# Antibody mutations against a RelE/ParE family toxin

The target was a bacterial type II toxin-antitoxin system RelE/ParE family toxin.

Target sequence: MSWRVEVGRDAKKELARLPASAQKRVARAILSLEVDPCPSGCKKLRNRDGWRVRVGDYRILYFADKPARRINVGVIAHRKDIYRK

Starting antibody Fv, with each chain numbered sequentially: VH: EVQLQESGPSLVKPSQTLSLTCSVTGDSLRSLVISWIRKFPGNKLEYMGYIFGNILQYYHPSLKSRISITRDTSKNQHYLQLSSVTTEDTATYYCANDDLEYWGEGTLVTVSA VL: DIVLTQSPATLSVTPGDSVSLSCRASQSVNNYLHWYQQKSHESPRLLIKYASTRVSGIPSRFSGSGSGTDFTLSINSVETEDFGMYFCQQDLVRHLTFGGGTKLEIK

This is the structural model for those sequences.
Amino acid sequence: MSWRVEVGRDAKKELARLPASAQKRVARAILSLEVDPCPSGCKKLRNRDGWRVRVGDYRILYFADKPARRINVGVIAHRKDIYRK
Amino acid sequence: EVQLQESGPSLVKPSQTLSLTCSVTGDSLRSLVISWIRKFPGNKLEYMGYIFGNILQYYHPSLKSRISITRDTSKNQHYLQLSSVTTEDTATYYCANDDLEYWGEGTLVTVSA
Amino acid sequence: DIVLTQSPATLSVTPGDSVSLSCRASQSVNNYLHWYQQKSHESPRLLIKYASTRVSGIPSRFSGSGSGTDFTLSINSVETEDFGMYFCQQDLVRHLTFGGGTKLEIK
């Protein structure tokens, strides 16, 4: 049973700023969440609901709504920027 | 490993819609997104495009009004449709994974009246 | 569009010769330049990615060099199975483009 993945407006903007090959790698990782919402290397976020996965120097932060079988990707950020706040 | 195979009609009439299927076996993660490429007579390669769901898309500018790339994950199949074809669309059509490492065998489509 | 110009269009050689194939980009593509081989009646085969990284399973006689706008594919001691078409391809931008190709043929 697959999950429906949606990408928030801010995450889409960050994705569009990446080099084309990085855009593809990040987009592929996001799409793979349709099949497995917690792939190898996913981690639960410490101080908030949600999960993260790594793609090269980038982190993808998402929330999995189990009852609705939906995944919402809210943040795509360089690893150095993820802990800014 | 990913294995890809194009299928569809080899002859299409002008003004019709060209419809091709890419059937994929093997690594399902590497095959979530399929790119389409065509090779014209004279060995010119053209990257046609891809769709990553509603996340990321690209279509060649000259094809944008006529092209549709879709998938059926339950069948592990991807589809290319190119509407309003002309003889200039005669080419060998390939599907490949998104980083163009694994390619199908290609299928020649001739557009002729 | 980023135009990739390959030269020469045709290169005629004897097995055992060493050759270099050129790809020049109309603007910098950094190292986002890849090389493919296509033999008659076969699909393209990726040889070199990111200008200089040989793909697993590709013989060591193939090597790539360059960055920015000028790139070279070198084949040290050409073998009979190496004859065919060679294409460069850039993916710095989403509008991916291929070079026109170099035909490597037996003299």
């Amino acid at each position: 049973m697959s999950w429906r993945v949606e990408v928030g407006r801010d995450a889409k903007k960050e994705l569009a700023r990446l080099p084309a090959s990085a855009q593809k790698r990040v987009a592929r990782a996001i799409l793979s969440l349709e099949v497995d919402p917690c792939p190898s290397g996913c981690k639960k976020l410490r101080n908030r609901d949600g999960w993260r996965v790594r793609v090269g120097d980038y982190r993808i932060l998402y929330f999995a709504d189990k009852p609705a079988r939906r995944i919402n990707v809210g943040v795509i950020a360089h690893r150095k920027d993820i802990y800014r706040k | 490993e990913v294995q890809l195979q194009e299928s569809g009609p080899s002859l299409v009439k002008p003004s019709q819609t060209l419809s091709l299927t890419c059937s994929v076996t093997g690594d399902s993660l590497r095959s979530l997104v399929i790119s389409w490429i065509r090779k014209f007579p004279g060995n010119k390669l053209e990257y046609m495009g891809y769709i990553f769901g509603n996340i990321l898309q690209y279509y060649h500018p000259s094809l944008k009004s006529r092209i549709s790339i879709t998938r059926d994950t339950s069948k592990n199949q991807h589809y290319l449709q190119l509407s309003s074809v002309t003889t200039e669309d005669t080419a060998t059509y390939y599907c490949a994974n998104d980083d163009l490492e694994y390619w199908g065998e290609g299928t020649l489509v001739t557009v002729s009246a | 569009d980023i135009v990739l110009t390959q030269s020469p269009a045709t290169l005629s050689v004897t097995p055992g010769d060493s050759v270099s194939l050129s790809c020049r980009a109309s603007q910098s593509v950094n190292n986002y330049l890849h090389w493919y081989q296509q033999k008659s009646h076969e699909s393209p085969r990726l040889l070199i990615k990111y200008a200089s990284t040989r793909v697993s399973g590709i013989p060591s006689r193939f090597s790539g060099s360059g960055s920015g706008t000028d790139f070279t594919l070198s084949i040290n001691s050409v073998e009979t199975e190496d004859f065919g078409m060679y294409f460069c391809q850039q993916d710095l931008v989403r509008h991916l483009t291929f070079g026109g190709g170099t035909k490597l043929e037996i003299k």

Nothing here was measured: every structure and every effect on binding is a prediction.

## Step 1: L:D91M

We began with L:Asp91 in CDR-L3, which only grazed the target's Ala20 and Ser21. (H: and L: mark the antibody's heavy and light chains; unprefixed residues are the target's.)

With methionine there, predicted affinity decreased, and the starting design remained our reference, the best so far. The variant had no reliable pose. Perhaps a long, hydrophobic side chain suited this edge poorly.

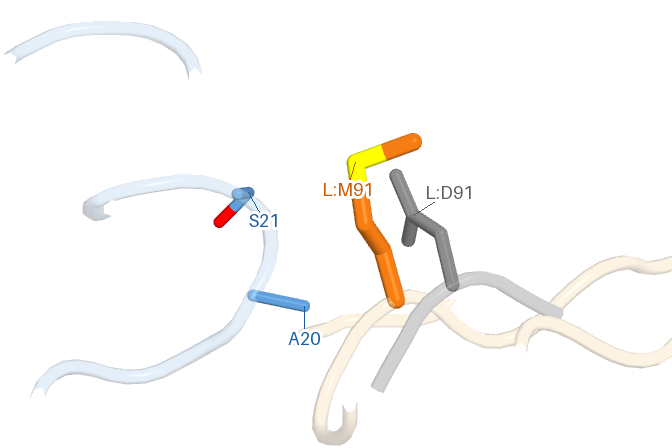
L:D91M beside Ala20 and Ser21, with the old side chain gray, the new one orange and the target's residues blue. The close-ups each come from a single predicted structure, whose polar contacts are dashed; the text goes by what most predictions agree on, which may be fewer bonds.

## Step 2: H:R30K/H:V33T/H:F52V

In CDR-H1, H:Arg30 had no lasting contact and H:Val33 brushed Leu31. In CDR-H2, H:Phe52 lay against the helical residues Lys24, Ala27 and Arg28.

Predicted affinity increased, making this the reference. H:Val52 packed against Ala27 and Leu31, while H:Lys30 and H:Thr33 lightly touched Arg28. A compact valine may have fitted the helix better than a ring, but we cannot credit any one mutation.

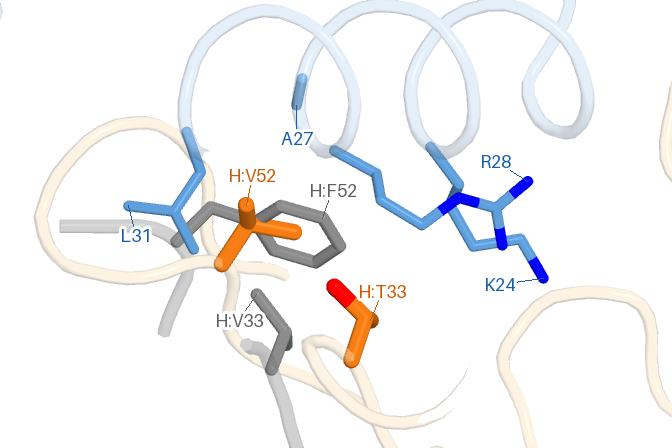
H:F52V and H:V33T with Lys24, Ala27, Arg28 and Leu31.

## Step 3: H:L32F/H:T33I/L:Y32L

Next came H:Leu32, resting on Leu31 and Ser32, and its neighbor H:Thr33, skimming Arg28. In CDR-L1, L:Tyr32 leaned on Pro19.

The combination decreased predicted affinity and was dropped. No dependable pose emerged. Extra bulk in CDR-H1 may have crowded the helix, or the tyrosine ring may have been missed.

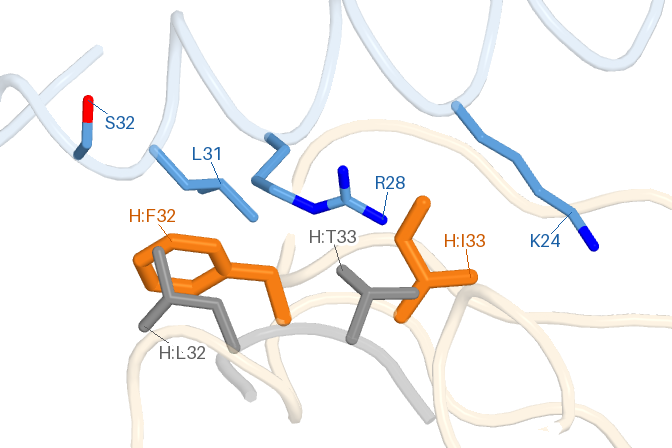
H:L32F and H:T33I with Lys24, Arg28, Leu31 and Ser32.

## Step 4: H:V52T/H:L56R/L:Y50F

Here H:Val52 covered Ala27 and Leu31, H:Leu56 met Gln23 and Ala27, and L:Tyr50 in CDR-L2 hydrogen-bonded to Arg25.

Predicted affinity decreased sharply, so the reference stood. The variant could not be placed with confidence, but chemistry suggests possible costs: polar groups replaced hydrophobic ones over Ala27, an arginine arrived near a basic helix, and the tyrosine hydroxyl disappeared.

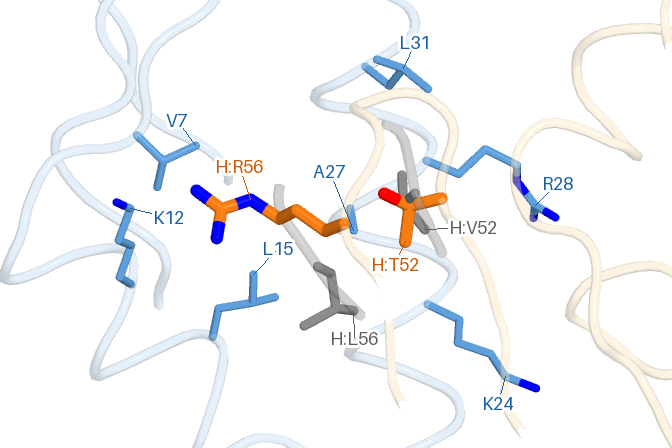
H:L56R and H:V52T overlaid on the reference pose, with target residues including Lys24, Ala27, Arg28 and Leu31.

## Step 5: L:L92S/L:R94S

Back in CDR-L3, L:Leu92 packed against Pro19 and shared a backbone hydrogen bond with Ala20. L:Arg94 lay against Gln23.

The serines increased predicted affinity and were carried forward. Yet L:Ser92 held no stable contact, L:Ser94 only grazed Ala20, and L:Asp91 lost a backbone hydrogen bond with Ser21. So the contacts do not explain the gain. Removing positive charge near a basic surface is one possibility.

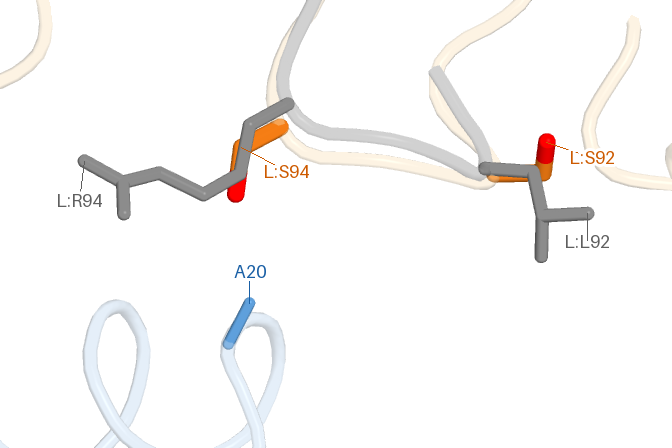
L:L92S/L:R94S near Ala20, with the earlier antibody overlaid on the variant's pose.

## Step 6: H:L32V

Now consider H:Leu32 alone, which spanned Leu31 and Ser32.

Shortening it to valine decreased predicted affinity, and we kept leucine. H:Val32 still met Leu31 but no longer packed against Ser32. Leucine's extra reach probably let it cover more of the helix.

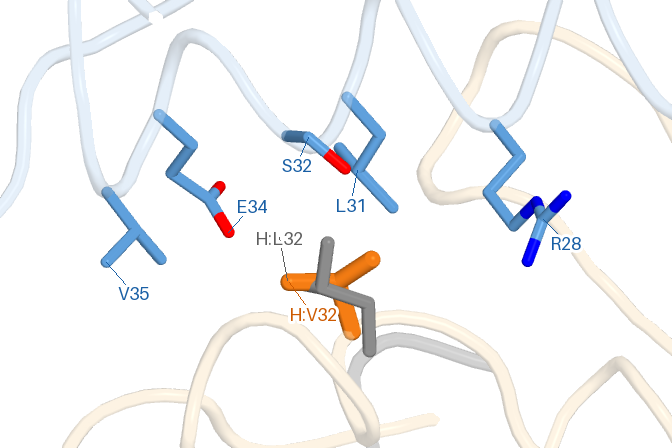
H:L32V with Arg28, Leu31, Ser32, Glu34 and Val35.

## Step 7: H:L29S

Nearby in CDR-H1, H:Leu29 sat against Val35.

Predicted affinity decreased with serine, leaving the reference unchanged. H:Ser29 made no persistent contact. A small, polar side chain presumably could not replace the hydrophobic packing of leucine on valine.

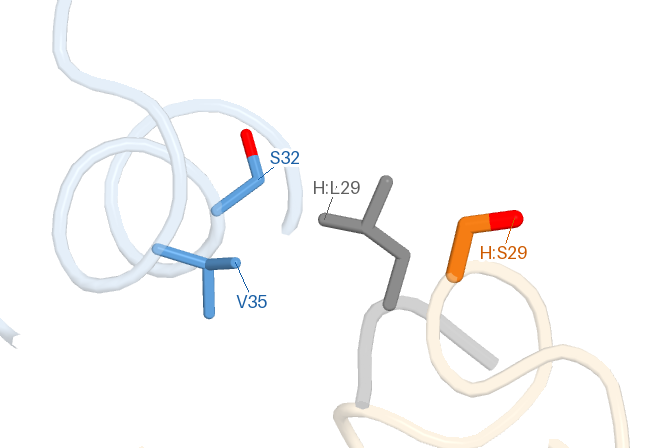
H:L29S beside Ser32 and Val35.

## Step 8: H:D98W

In CDR-H3, H:Asp98 packed against Lys24 and Arg28 and formed salt bridges with both.

Tryptophan brought a large decrease in predicted affinity and was discarded. There was no trustworthy pose. Lys24 and Arg28 sit one helical turn apart, where a single carboxylate can serve both, and a bulky, neutral ring probably could not compensate for that charge.

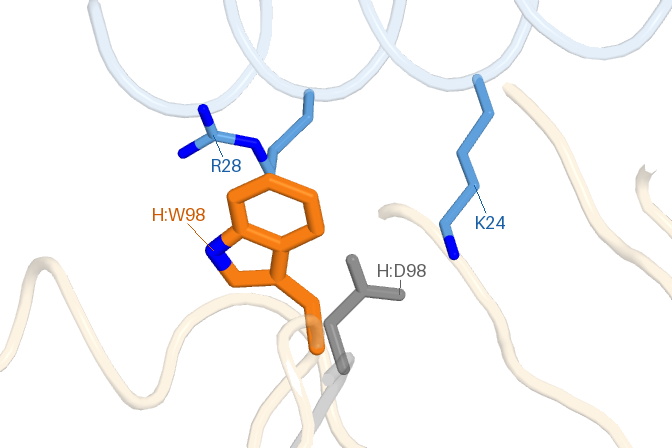
H:D98W with Lys24 and Arg28.

## Step 9: L:D91S

We returned to L:Asp91, which by now had no regular contact with the target.

This time predicted affinity increased, and the variant became the reference. L:Ser91 made no lasting contact either, so the reason is unclear. Together with the methionine result, it suggests a preference for something small and uncharged, although the surrounding loop differed between the two tests.

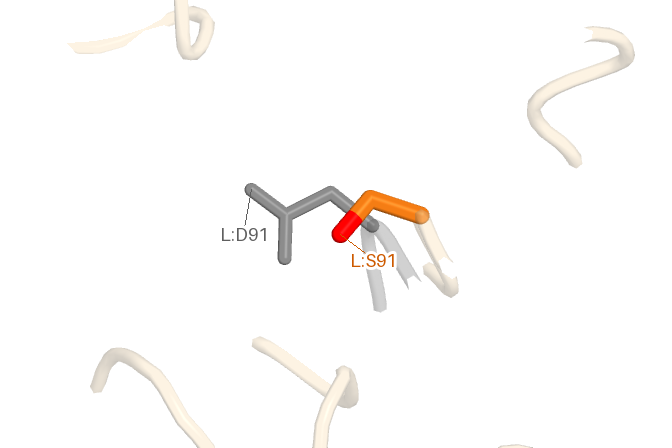
L:D91S, with no target residue close enough to draw.

## Step 10: H:S31N

H:Ser31, in CDR-H1, likewise had no stable contact.

Predicted affinity decreased steeply with asparagine, so serine stayed. H:Asn31 did not engage the target either, leaving no direct explanation. Perhaps serine helped shape the loop that presents H:Leu29 and H:Leu32.

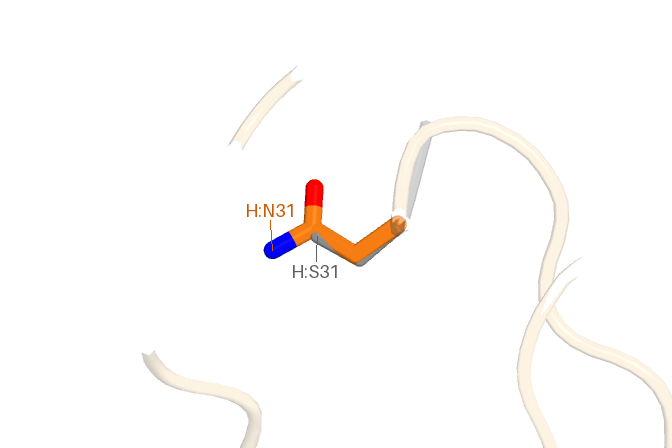
H:S31N, with no target residue within drawing range.

## Step 11: H:V52S/H:L56R/H:D98Y

All these positions faced the helix. H:Val52 touched Ala27 and Leu31, H:Leu56 lay along Gln23, Lys24 and Ala27, and H:Asp98 paired with Lys24 and Arg28.

The result was a large decrease in predicted affinity, and the reference held. No convincing pose was found. Losing hydrophobic cover and the acidic anchor while adding positive charge was probably costly, though we cannot divide the blame.

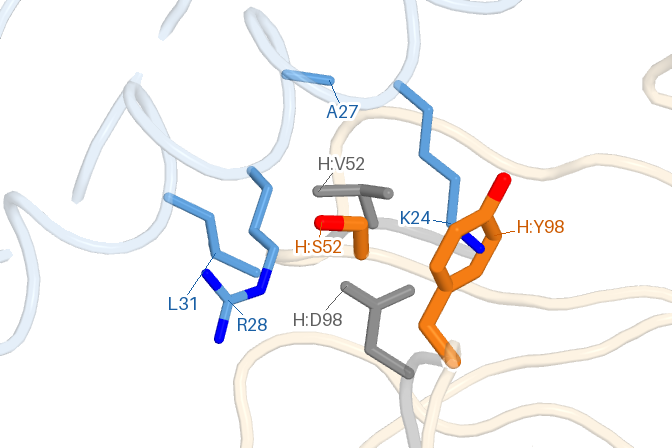
H:D98Y and H:V52S overlaid on the reference pose, with Lys24, Ala27, Arg28 and Leu31.

## Step 12: H:G53D/H:N54K/H:I55A

In CDR-H2, H:Gly53 brushed Leu31 and H:Asn54 had no consistent partner. H:Ile55 nestled between Val7, on a strand, and Ala27, Ile30 and Leu31, on the helix.

Predicted affinity decreased greatly, and none of these mutations was kept. The pose was uncertain. Alanine would probably leave that hydrophobic pocket underfilled, and replacing glycine could also have strained the loop.

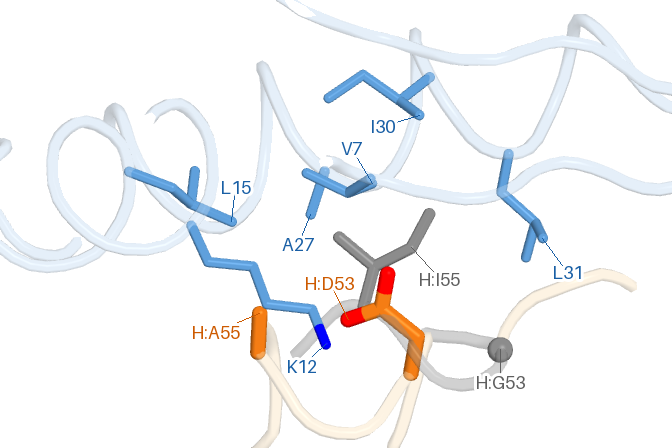
H:I55A and H:G53D overlaid on the reference pose, with target residues including Val7, Ala27, Ile30 and Leu31.

## Step 13: H:L29Q/H:I55Y/H:D98Q

This step touched every heavy-chain CDR. H:Leu29 packed against Val35, with a backbone hydrogen bond to Arg28. H:Ile55 occupied its pocket, and H:Asp98 bridged Lys24 and Arg28.

We saw a sharp decrease in predicted affinity and retained the reference. Without a reliable pose, we can only infer why: tyrosine may have been too large for the pocket, while the glutamines gave up hydrophobic character and negative charge.

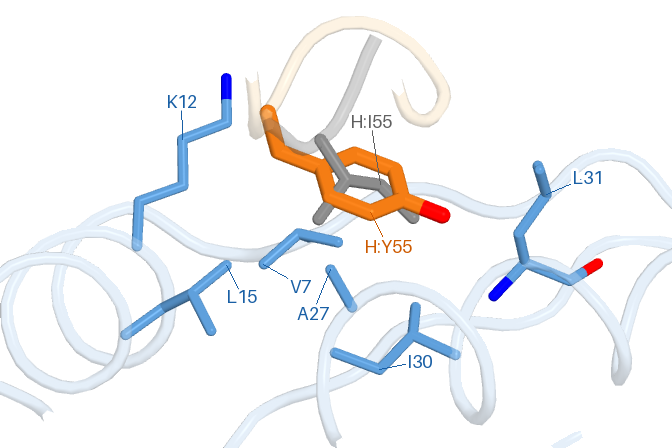
H:I55Y amid target residues including Val7, Ala27, Ile30 and Leu31.

## Step 14: H:N54H

Here the only change was at H:Asn54, which sat beside H:Ile55 without holding on to the target.

Histidine increased predicted affinity and joined the reference. H:His54 packed against the strand residues Arg4 and Val5 and hydrogen-bonded to the Val5 backbone. H:Leu32 and H:Val52 also gained packing against Arg28. The imidazole, offering both a flat face and hydrogen-bonding nitrogens, likely extended the interface along the strand.

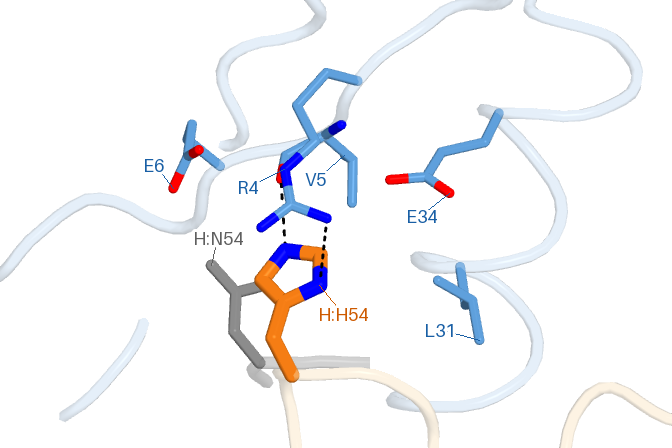
H:N54H with Arg4, Val5, Glu6, Leu31 and Glu34.

## Step 15: H:S31N/H:L32V/H:L100F

H:Leu32 now covered Arg28, Leu31 and Ser32. Neither H:Ser31 nor H:Leu100, in CDR-H3, had a lasting contact.

Predicted affinity decreased substantially, and the variant was set aside. H:Asn31 stayed unengaged, H:Val32 merely grazed Arg28, and H:Phe100 brushed Lys24. Although H:Asp98 gained packing against Lys24, H:Leu29 lost Val35, H:Val52 lost Leu31 and H:Leu56 lost Lys24. Both CDR-H1 mutations had been unfavorable alone, so phenylalanine need not have been responsible.

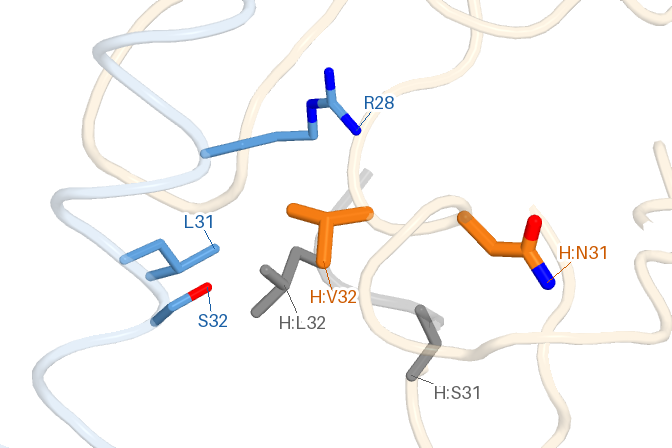
H:L32V and H:S31N with Arg28, Leu31 and Ser32.

## Step 16: L:V93T

In CDR-L3, L:Val93 had no regular partner on the target.

Predicted affinity was essentially unchanged, and the reference kept valine. L:Thr93 made no stable contact either. A swap between similar shapes, outside the main contacts, apparently mattered little.

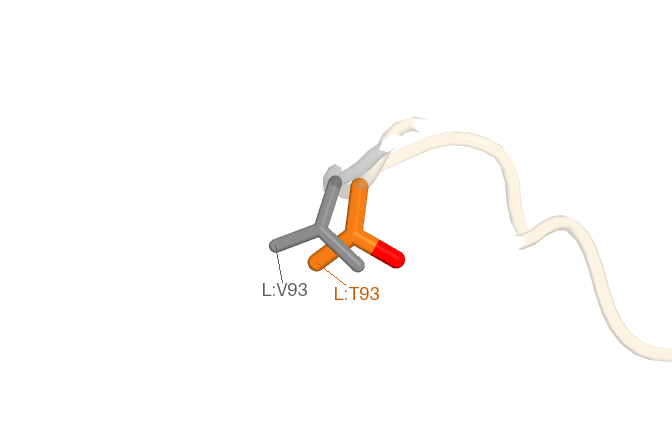
L:V93T, with no target residue near enough to show.

## Step 17: H:I55V/H:D98Q

These mutations were subtler. H:Ile55 touched Val7, Ala27, Ile30 and Leu31, while H:Asp98 held its salt bridges to Lys24 and Arg28.

A large decrease in predicted affinity followed, so both original residues stayed. H:Val55 kept the helix contacts but lost Val7. H:Gln98 packed against Lys24, Arg25 and Arg28, with a backbone hydrogen bond to Lys24 and another hydrogen bond to Arg28, but no salt bridges.

Elsewhere, H:Leu29 lost Val35 and H:Leu32 lost Leu31, while L:Tyr32 gained Pro19 and L:Ser91 formed backbone hydrogen bonds with Ala20 and Ser21. The new contacts apparently could not make up for the lost charge pairing and hydrophobic packing.

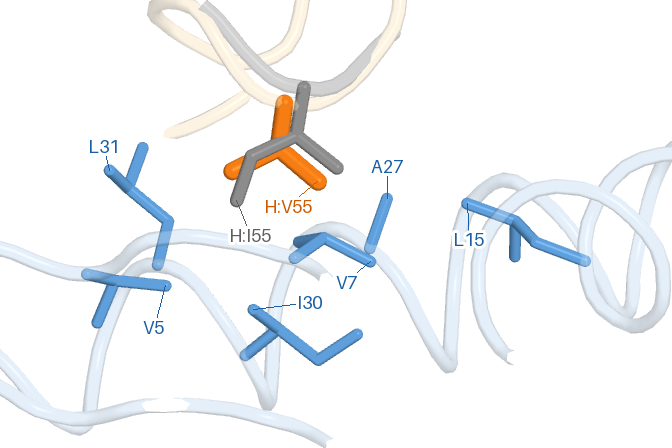
H:I55V among target residues including Val7, Ala27, Ile30 and Leu31.

## Step 18: H:L32V

We revisited H:Leu32 alone, now with H:His54 present and the leucine resting on Arg28, Leu31 and Ser32.

Predicted affinity decreased sharply, and leucine stayed. The pose shifted and H:Val32 had no stable contact. H:Leu29 lost Val35, H:Leu56 lost Lys24, and H:Asp98 lost its salt bridge to Lys24. This suggests that the leucine helped seat the whole interface.

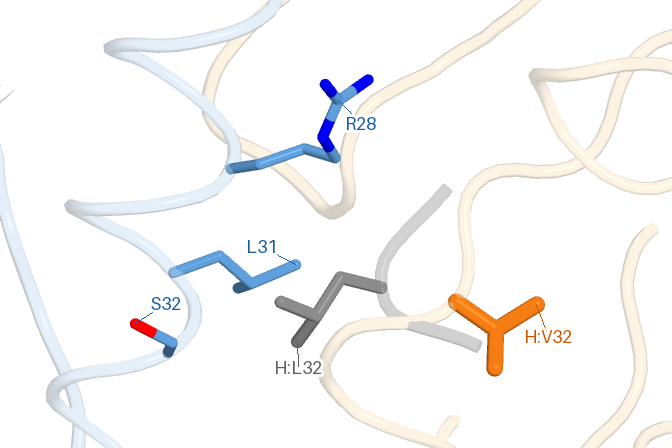
H:L32V beside Arg28, Leu31 and Ser32.

## The resulting design

The best design came from step 14 and carried H:R30K/H:V33T/H:F52V/H:N54H and L:D91S/L:L92S/L:R94S. Its predicted affinity had increased greatly over the start, and its interface was modelled with confidence.

Final sequence: VH: EVQLQESGPSLVKPSQTLSLTCSVTGDSLKSLTISWIRKFPGNKLEYMGYIVGHILQYYHPSLKSRISITRDTSKNQHYLQLSSVTTEDTATYYCANDDLEYWGEGTLVTVSA VL: DIVLTQSPATLSVTPGDSVSLSCRASQSVNNYLHWYQQKSHESPRLLIKYASTRVSGIPSRFSGSGSGTDFTLSINSVETEDFGMYFCQQSSVSHLTFGGGTKLEIK

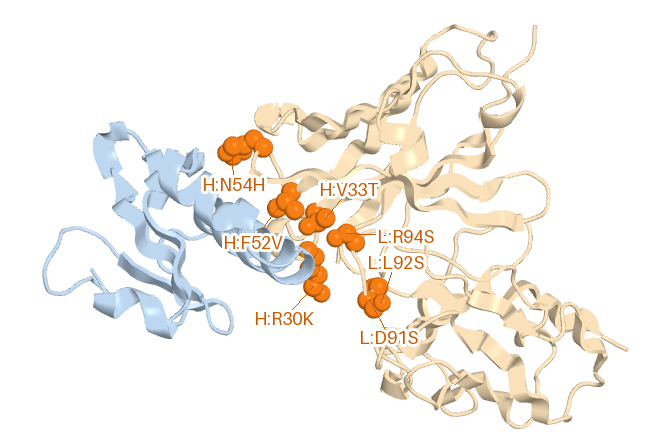
The final complex, with the target pale blue, the antibody pale orange and side chains that differ from the start as orange spheres.

## What this target wants from a binder

The predictions favored a heavy-chain interface with well-fitted aliphatic side chains. H:Ile55 filled the pocket of Val7, Ala27, Ile30 and Leu31, flanked by H:Val52 and H:Leu56, while H:Leu32 and H:Leu29 extended the packing to Ser32 and Val35. The evidence for the CDR-H1 leucines came from single mutations; that for these CDR-H2 residues came only from combinations.

The favored polar partners were H:Asp98, a negative charge for Lys24 and Arg28, and H:His54, a hydrogen-bonding ring against Arg4 and Val5. H:Tyr50 also packed against Lys24 but was never varied. In CDR-L3, the predictions preferred serines at L:91, L:92 and L:94, although these held no lasting contacts.

They argued against shortening the CDR-H1 leucines or removing the charge of H:Asp98 and, less directly, against resizing H:Ile55 or placing polar or basic residues at H:52 and H:56. They also favored keeping H:Ser31, which mattered even without a steady contact of its own.